# Mutating a minibinder against a DUF2200 domain-containing protein

The target was the DUF2200 domain-containing protein from Porcincola intestinalis.

Target sequence: MARQSIFDMRVSKIYPLLLQKVERKGRSKEELDATIEWLTGYDMKQVDQDMTYGDFFSHAPAMNPRAELIKGKVCGVQVETIEDPIMQKIRWLDKLVDELSKGKPLDKVLR

Starting binder: DSEDFREMFNFFLNNASEKGRKAILKFAKAVAEGADEEELERLAAEVRKYLPERNFLEFTAFFFLYFDKIAEEVKKLQ

Modelled complex:
Amino acid sequence: MARQSIFDMRVSKIYPLLLQKVERKGRSKEELDATIEWLTGYDMKQVDQDMTYGDFFSHAPAMNPRAELIKGKVCGVQVETIEDPIMQKIRWLDKLVDELSKGKPLDKVLR
Amino acid sequence: DSEDFREMFNFFLNNASEKGRKAILKFAKAVAEGADEEELERLAAEVRKYLPERNFLEFTAFFFLYFDKIAEEVKKLQ
């Protein structure tokens, strides 16, 4: 029996969880959307949120090459060590969201 | 939301060795109790020892998404 993976979850389920995380720490939807656009090239106001999370990253219009500068841990995982390219992109976004939630200025979150 | 997390959490518990299950539960309890980042990193390292790498990475990604909900739900059960 196949289990649900994070790759198969819809953006429409995941995006609200990320938004709640940053808003609970006083960050704005605009800051989250700017972070996602910086990383992926998506304008979240125009994206089809019925995409799976795996497809979201696989079909990203413009993955930022400066994402390679994202280093460090999120939930005990050092993001630069992740070998699977799609999982790494997911964890890159998780790292940036974590930095927003911890109060890091947006211009420092965006490398 | 809570049901999705519980289903995923039970999947990891039911498919782990005895040592893996113990490590997962310890990590989840620490999250719910507000453990600092250093403690969570130590406990995550223990989980990593007993899970296949893909399962570990998915486990931590799910915990990141549901972190605030986990703490709230566990407090209600204590």
């Amino acid at each position: 029996m196949a289990r649900q993976s994070i790759f198969d979850m819809r953006v429409s389920k995941i995006y609200p969880l990320l938004l709640q995380k940053v808003e609970r720490k006083g960050r704005s939807k605009e800051e989250l959307d700017a972070t996602i656009e910086w990383l992926t090239g998506y304008d979240m106001k125009q994206v089809d949120q019925d995409m799976t999370y795996g497809d979201f990253f696989s079909h990203a219009p413009a993955m930022n090459p400066r994402a390679e500068l994202i280093k460090g841990k999120v939930c005990g995982v050092q993001v630069e060590t992740i070998e699977d390219p799609i999982m790494q992109k997911i964890r890159w976004l998780d790292k940036l969201v974590d930095e927003l939630s911890k109060g890091k200025p947006l211009d420092k979150v965006l490398r | 939301d809570s049901e999705d997390f519980r289903e995923m959490f039970n999947f990891f518990l039911n498919n782990a060795s005895e040592k893996g299950r113990k490590a997962i539960l310890k990590f989840a309890k620490a999250v719910a109790e507000g453990a600092d980042e250093e403690e969570l990193e130590r406990l995550a390292a223990e989980v990593r020892k007993y899970l296949p790498e893909r399962n570990f990475l998915e486990f931590t990604a799910f915990f990141f998404l549901y972190f605030d909900k986990i703490a709230e739900e566990v407090k209600k059960l204590q």

Nothing here was measured: all structures and outcomes were computed predictions.

## 1. Positions 1 and 37

D to E at position 1 and E to D at position 37 left the binder's predicted hold about as it was, so the starting sequence remained the working design. Both mutations kept the charge. Binder E1 still grazed target K13, and binder D37 kept both a salt bridge to target K102 and an unfavorable proximity to target D98.

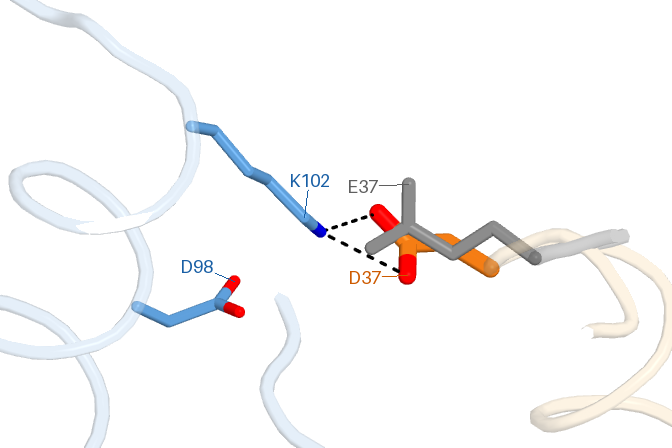
E to D at position 37 near target D98 and K102, with the old side chain gray, the new one orange and target residues blue. Only one of the repeated predictions is pictured each time, with dashes for its possible hydrogen bonds; only those that persist from model to model count as bonds in the text.

## 2. Positions 37, 57 and 61

E to T at position 37, L to I at position 57 and A to M at position 61 likely made the binder neither tighter nor looser, and were not kept. Binder M61 reached beyond target R91 to the hydrophobic I6, M87 and I90. Losses may have offset this, since binder T37 gave up the bridge to target K102 and binder I57 lost target V77.

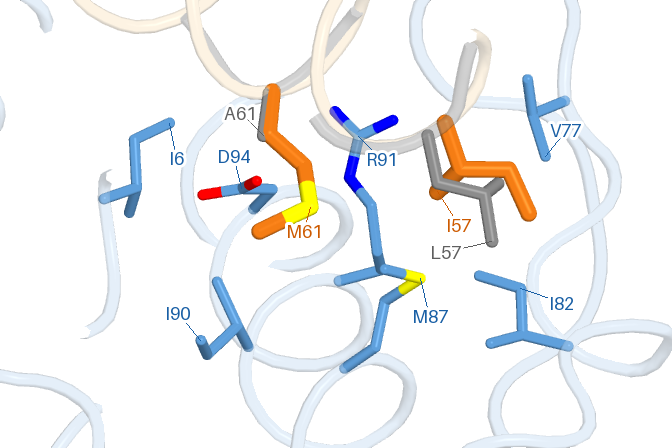
L to I at position 57 and A to M at position 61, with target I6, V77, I82, M87, I90 and R91.

## 3. Positions 58 and 66

The model suggested that E to F at position 58 with Y to L at position 66 hindered recognition, so both were dropped. Binder F58 lay against target S5, I6, F7 and M87 but had no salt bridge to target R3, while binder L66 lost target L17. Either mutation could have been responsible.

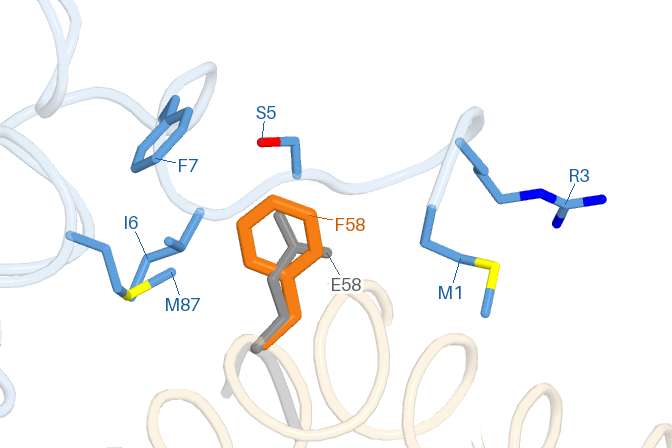
E to F at position 58, with target R3, S5, I6, F7 and M87.

## 4. Positions 57 and 61

With L to K at position 57 and A to W at position 61, predicted affinity came out behind the working design, which stayed unchanged. Binder L57 had covered target V77, I82 and M87, a greasy patch that lysine largely abandoned. Binder W61 added target I6, M9 and I14, though its bulk may have been hard to accommodate.

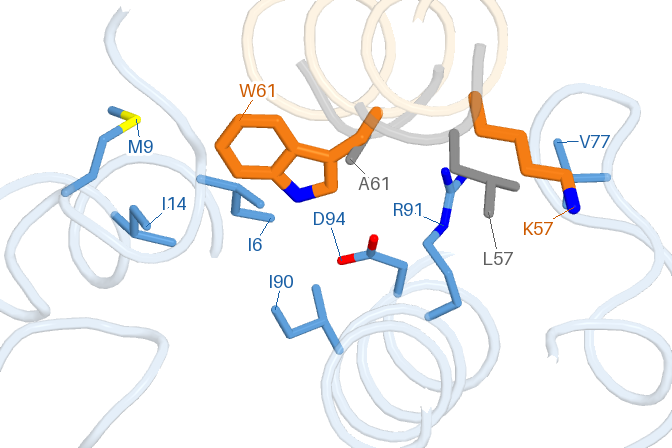
A to W at position 61 and L to K at position 57, with target I6, M9, I14, V77 and R91.

## 5. Positions 54 and 60

The mutant with R to A at position 54 and T to A at position 60 was likely on par with the working design and was set aside. Binder R54 had only brushed target F7. Binder T60 had touched target V77 and hydrogen-bonded to target R91, but these interactions appeared dispensable.

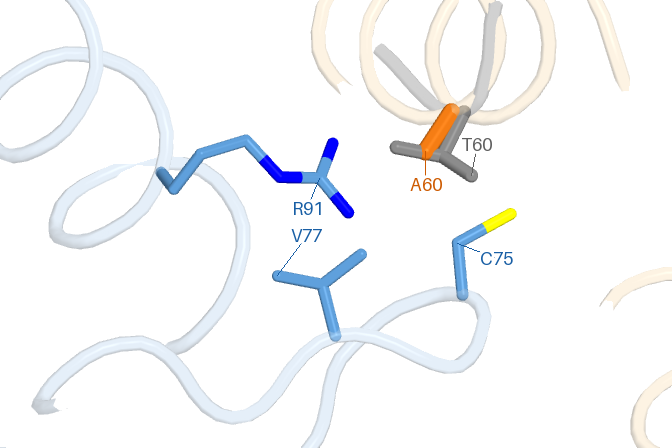
T to A at position 60, with target C75, V77 and R91.

## 6. Positions 7 and 58

E to D at position 7 and E to K at position 58 tightened the predicted hold, and this mutant became the working design. Binder K58 traded the bridge to target R3 for contact with target F7 and M87, plausibly through its long hydrocarbon stem. Binder D7 came just within reach of that arginine, and binder M8 settled against target S5 and M9. Neither mutation was tested alone.

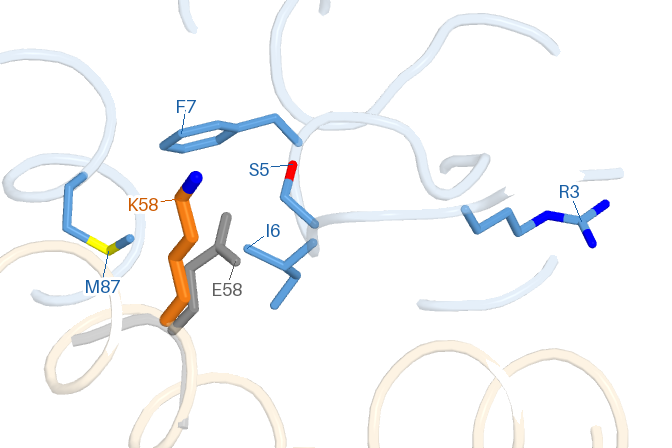
E to K at position 58, with target R3, S5, F7 and M87.

## 7. Positions 4 and 68

D to P at both positions 4 and 68 likely made a looser binder, and neither was kept. Binder P4 lost salt bridges to target R3 and K13, while binder P68 still touched target R24. Proline lacks a backbone amide hydrogen, so it may also have disturbed the fourth helix at position 68.

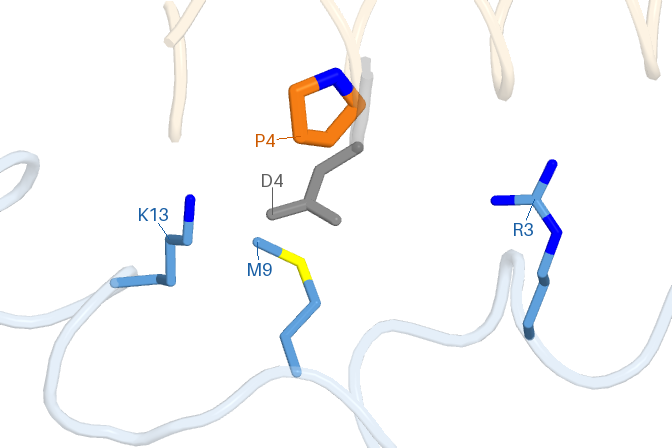
D to P at position 4, with target R3, M9 and K13.

## 8. Positions 1 and 61

In the model, D to Y at position 1 with A to Q at position 61 greatly hindered recognition, and the mutant was discarded. Binder Y1 gained target L17, but binder Q61 lost target I6, and binder K58 came away from target F7 and M87. A polar amide probably suited this hydrophobic patch poorly, although its effect was not isolated.

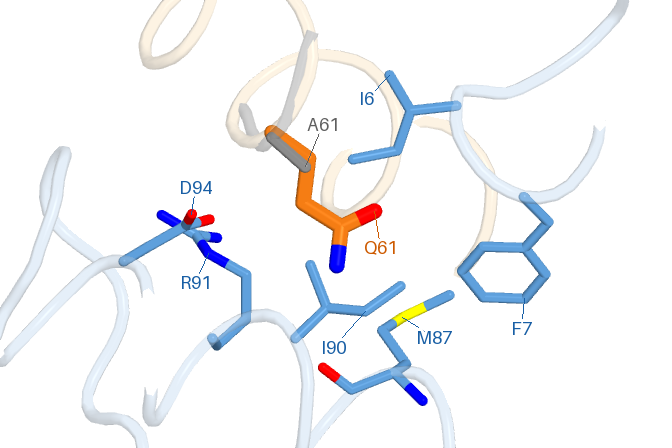
A to Q at position 61, with target I6, F7, M87, I90 and R91.

## 9. Positions 1 and 68

With D to Q at both positions 1 and 68, expected affinity fell behind the working design, so the aspartates stayed. Binder Q1 skimmed target L17 instead of K13, and binder Q68 remained against target R24. Removing negative charges near two basic target residues may have weakened the attraction.

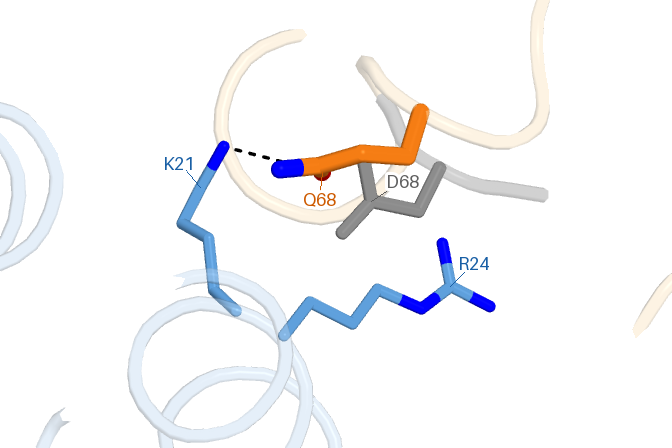
D to Q at position 68, with target K21 and R24.

## 10. Positions 41 and 64

The mutant with E to K at position 41 and F to W at position 64 was likely looser than the working design and was dropped. Binder K41 lost target G76, perhaps repelled by target K73 nearby. Binder W64 kept phenylalanine's contacts with target K21, V74, C75, D94, V97 and D98 and added L18, but the extra contact did not rescue the pair.

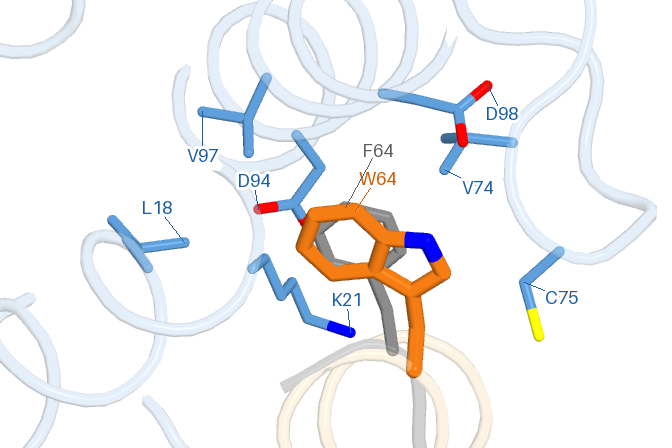
F to W at position 64, with target L18, K21, V74, C75, D94, V97 and D98.

## 11. Positions 3, 61 and 64

E to S at position 3, A to Y at position 61 and F to Y at position 64 left the predicted hold far looser, and none was kept. The model could not place this binder reliably, so there were no new contacts to interpret. Binder E3 had made no lasting contact, which cast suspicion on the two tyrosines, each adding bulk and a hydroxyl within the interface.

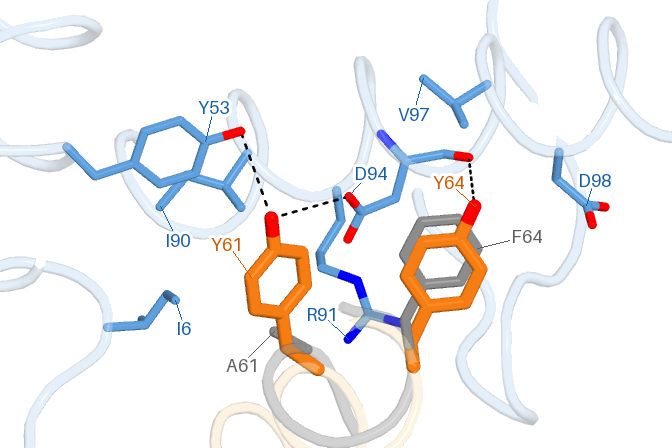
F to Y at position 64 and A to Y at position 61, with target I6, I90, R91, D94, V97 and D98.

## 12. Positions 41, 50 and 57

E to A at position 41, Y to H at position 50 and L to H at position 57 likely made binding neither tighter nor looser, so the working design stood. Binder A41 touched target K73 as well as G76, and position 50 stayed off the interface. Binder H57 lost target V77 but still covered I82 and M87, which may have been enough.

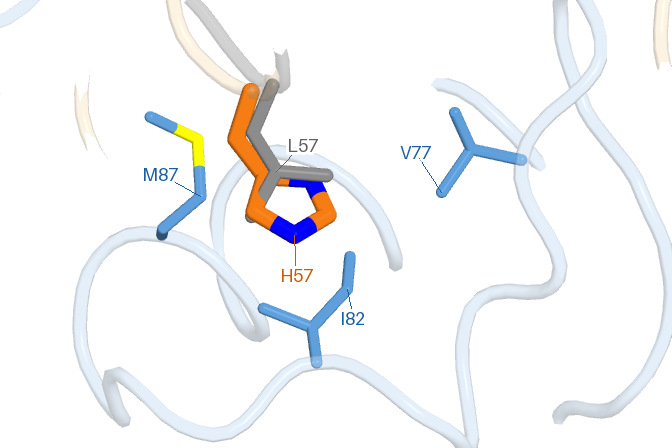
L to H at position 57, with target V77, I82 and M87.

## 13. Positions 11 and 60

The model suggested that F to L at position 11 with T to I at position 60 had little effect on recognition, and neither was adopted. Binder L11 preserved contact with target Q4. Binder I60 touched target C75 instead of V77, and the hydrogen bond to target R91 again seemed expendable.

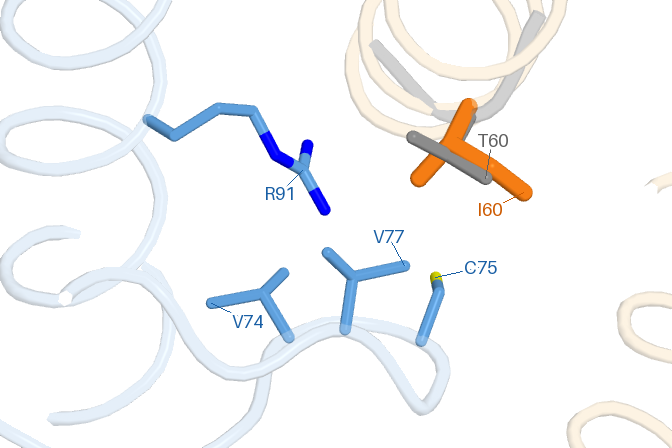
T to I at position 60, with target V74, C75, V77 and R91.

## 14. Positions 4, 11 and 58

With D to P at position 4, F to Y at position 11 and K to E at position 58, predicted affinity came out ahead, and all three joined the working design. Binder P4 exchanged its salt bridges for packing against target M9 and K13, and binder Y11 met target M1 and R3 instead of Q4. The restored binder E58 bridged to target R3 and hydrogen-bonded to the backbone of target I6.

Swaps in both directions at position 58 had now accompanied gains, so the partner mutations probably mattered. Likewise, P4 appearing here hinted that P68 had been the problem in mutant 7.

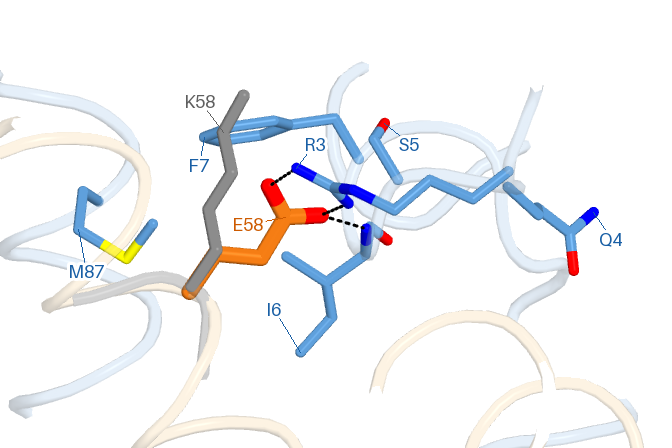
K to E at position 58, with target R3, S5, I6, F7 and M87.

## 15. Positions 61 and 67

The mutant with A to V at position 61 and F to Q at position 67 was likely tighter and became the working design. Where alanine had touched only target R91, binder V61 also reached I6, M87 and I90, apparently filling the hydrophobic site without much bulk. Binder Q67 turned a glancing contact with target K21 into a hydrogen bond. Either or both could have produced the gain.

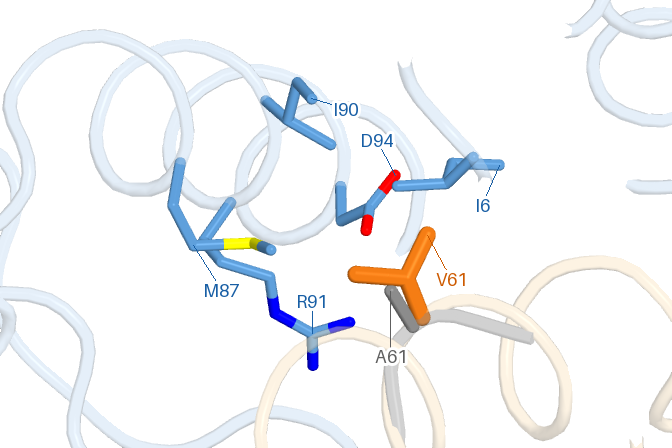
A to V at position 61, with target I6, M87, I90 and R91.

## 16. Positions 8 and 68

M to F at position 8 and D to P at position 68 loosened the predicted hold and were rejected. Binder F8 made fuller contact with target R3, but binder P68 lost the salt bridge to target R24. Lost charge, possibly compounded by helix strain, fitted all the mutants at position 68.

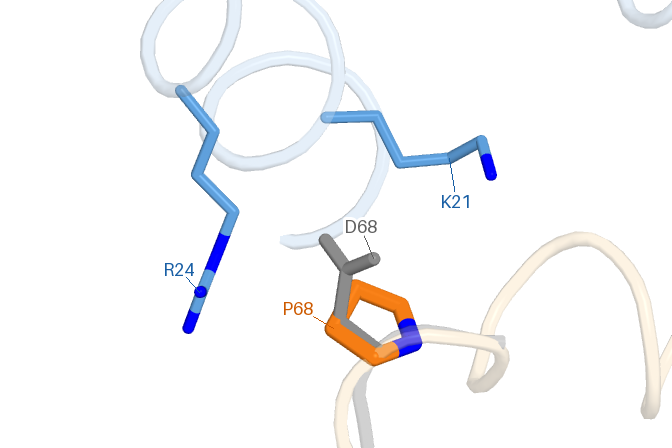
D to P at position 68, with target K21 and R24.

## The resulting design and what the target wanted

Mutant 15 was the best overall, predicted to bind far better than the start. It carried D to P at position 4, E to D at position 7, F to Y at position 11, A to V at position 61 and F to Q at position 67.

Final binder: DSEPFRDMFNYFLNNASEKGRKAILKFAKAVAEGADEEELERLAAEVRKYLPERNFLEFTVFFFLYQDKIAEEVKKLQ

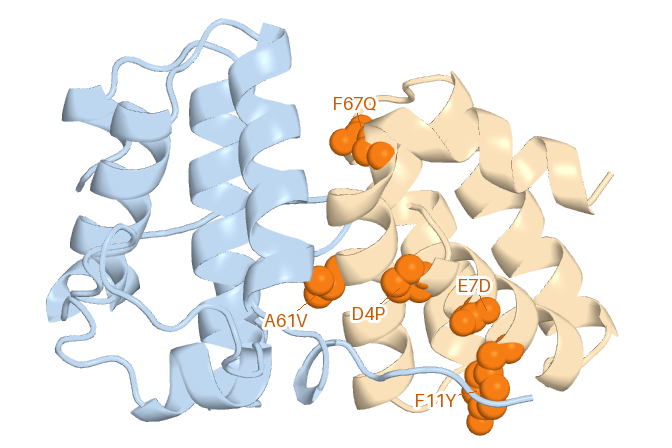
The final complex, with the target pale blue, the binder pale orange and side chains that differ from the start as orange spheres.

The predictions favored an interface built on the binder's fourth helix, with a hydrophobic center. That meant binder L57 on target I82 and M87, compact binder V61 among target I6, M87 and I90, and binder F64 against target K21, V74, C75 and V97. Binder F62 and L65, never varied, extended this surface.

Around the center, the favored design paired polar groups with basic residues: binder E58 with target R3, binder Q67 with target K21 and binder D68 with target R24. Position 58 also accepted lysine, and positions 37, 54 and 60 tolerated substitution. On the first helix, binder P4 and Y11 covered target M9 and R3, respectively.

The predictions disfavored mutants with glutamine or large aromatics at binder position 61, lysine at 41 or 57, larger replacements for F64, or loss of the acid at 68. Every mutant combined mutations, so these single-position preferences remained inferences.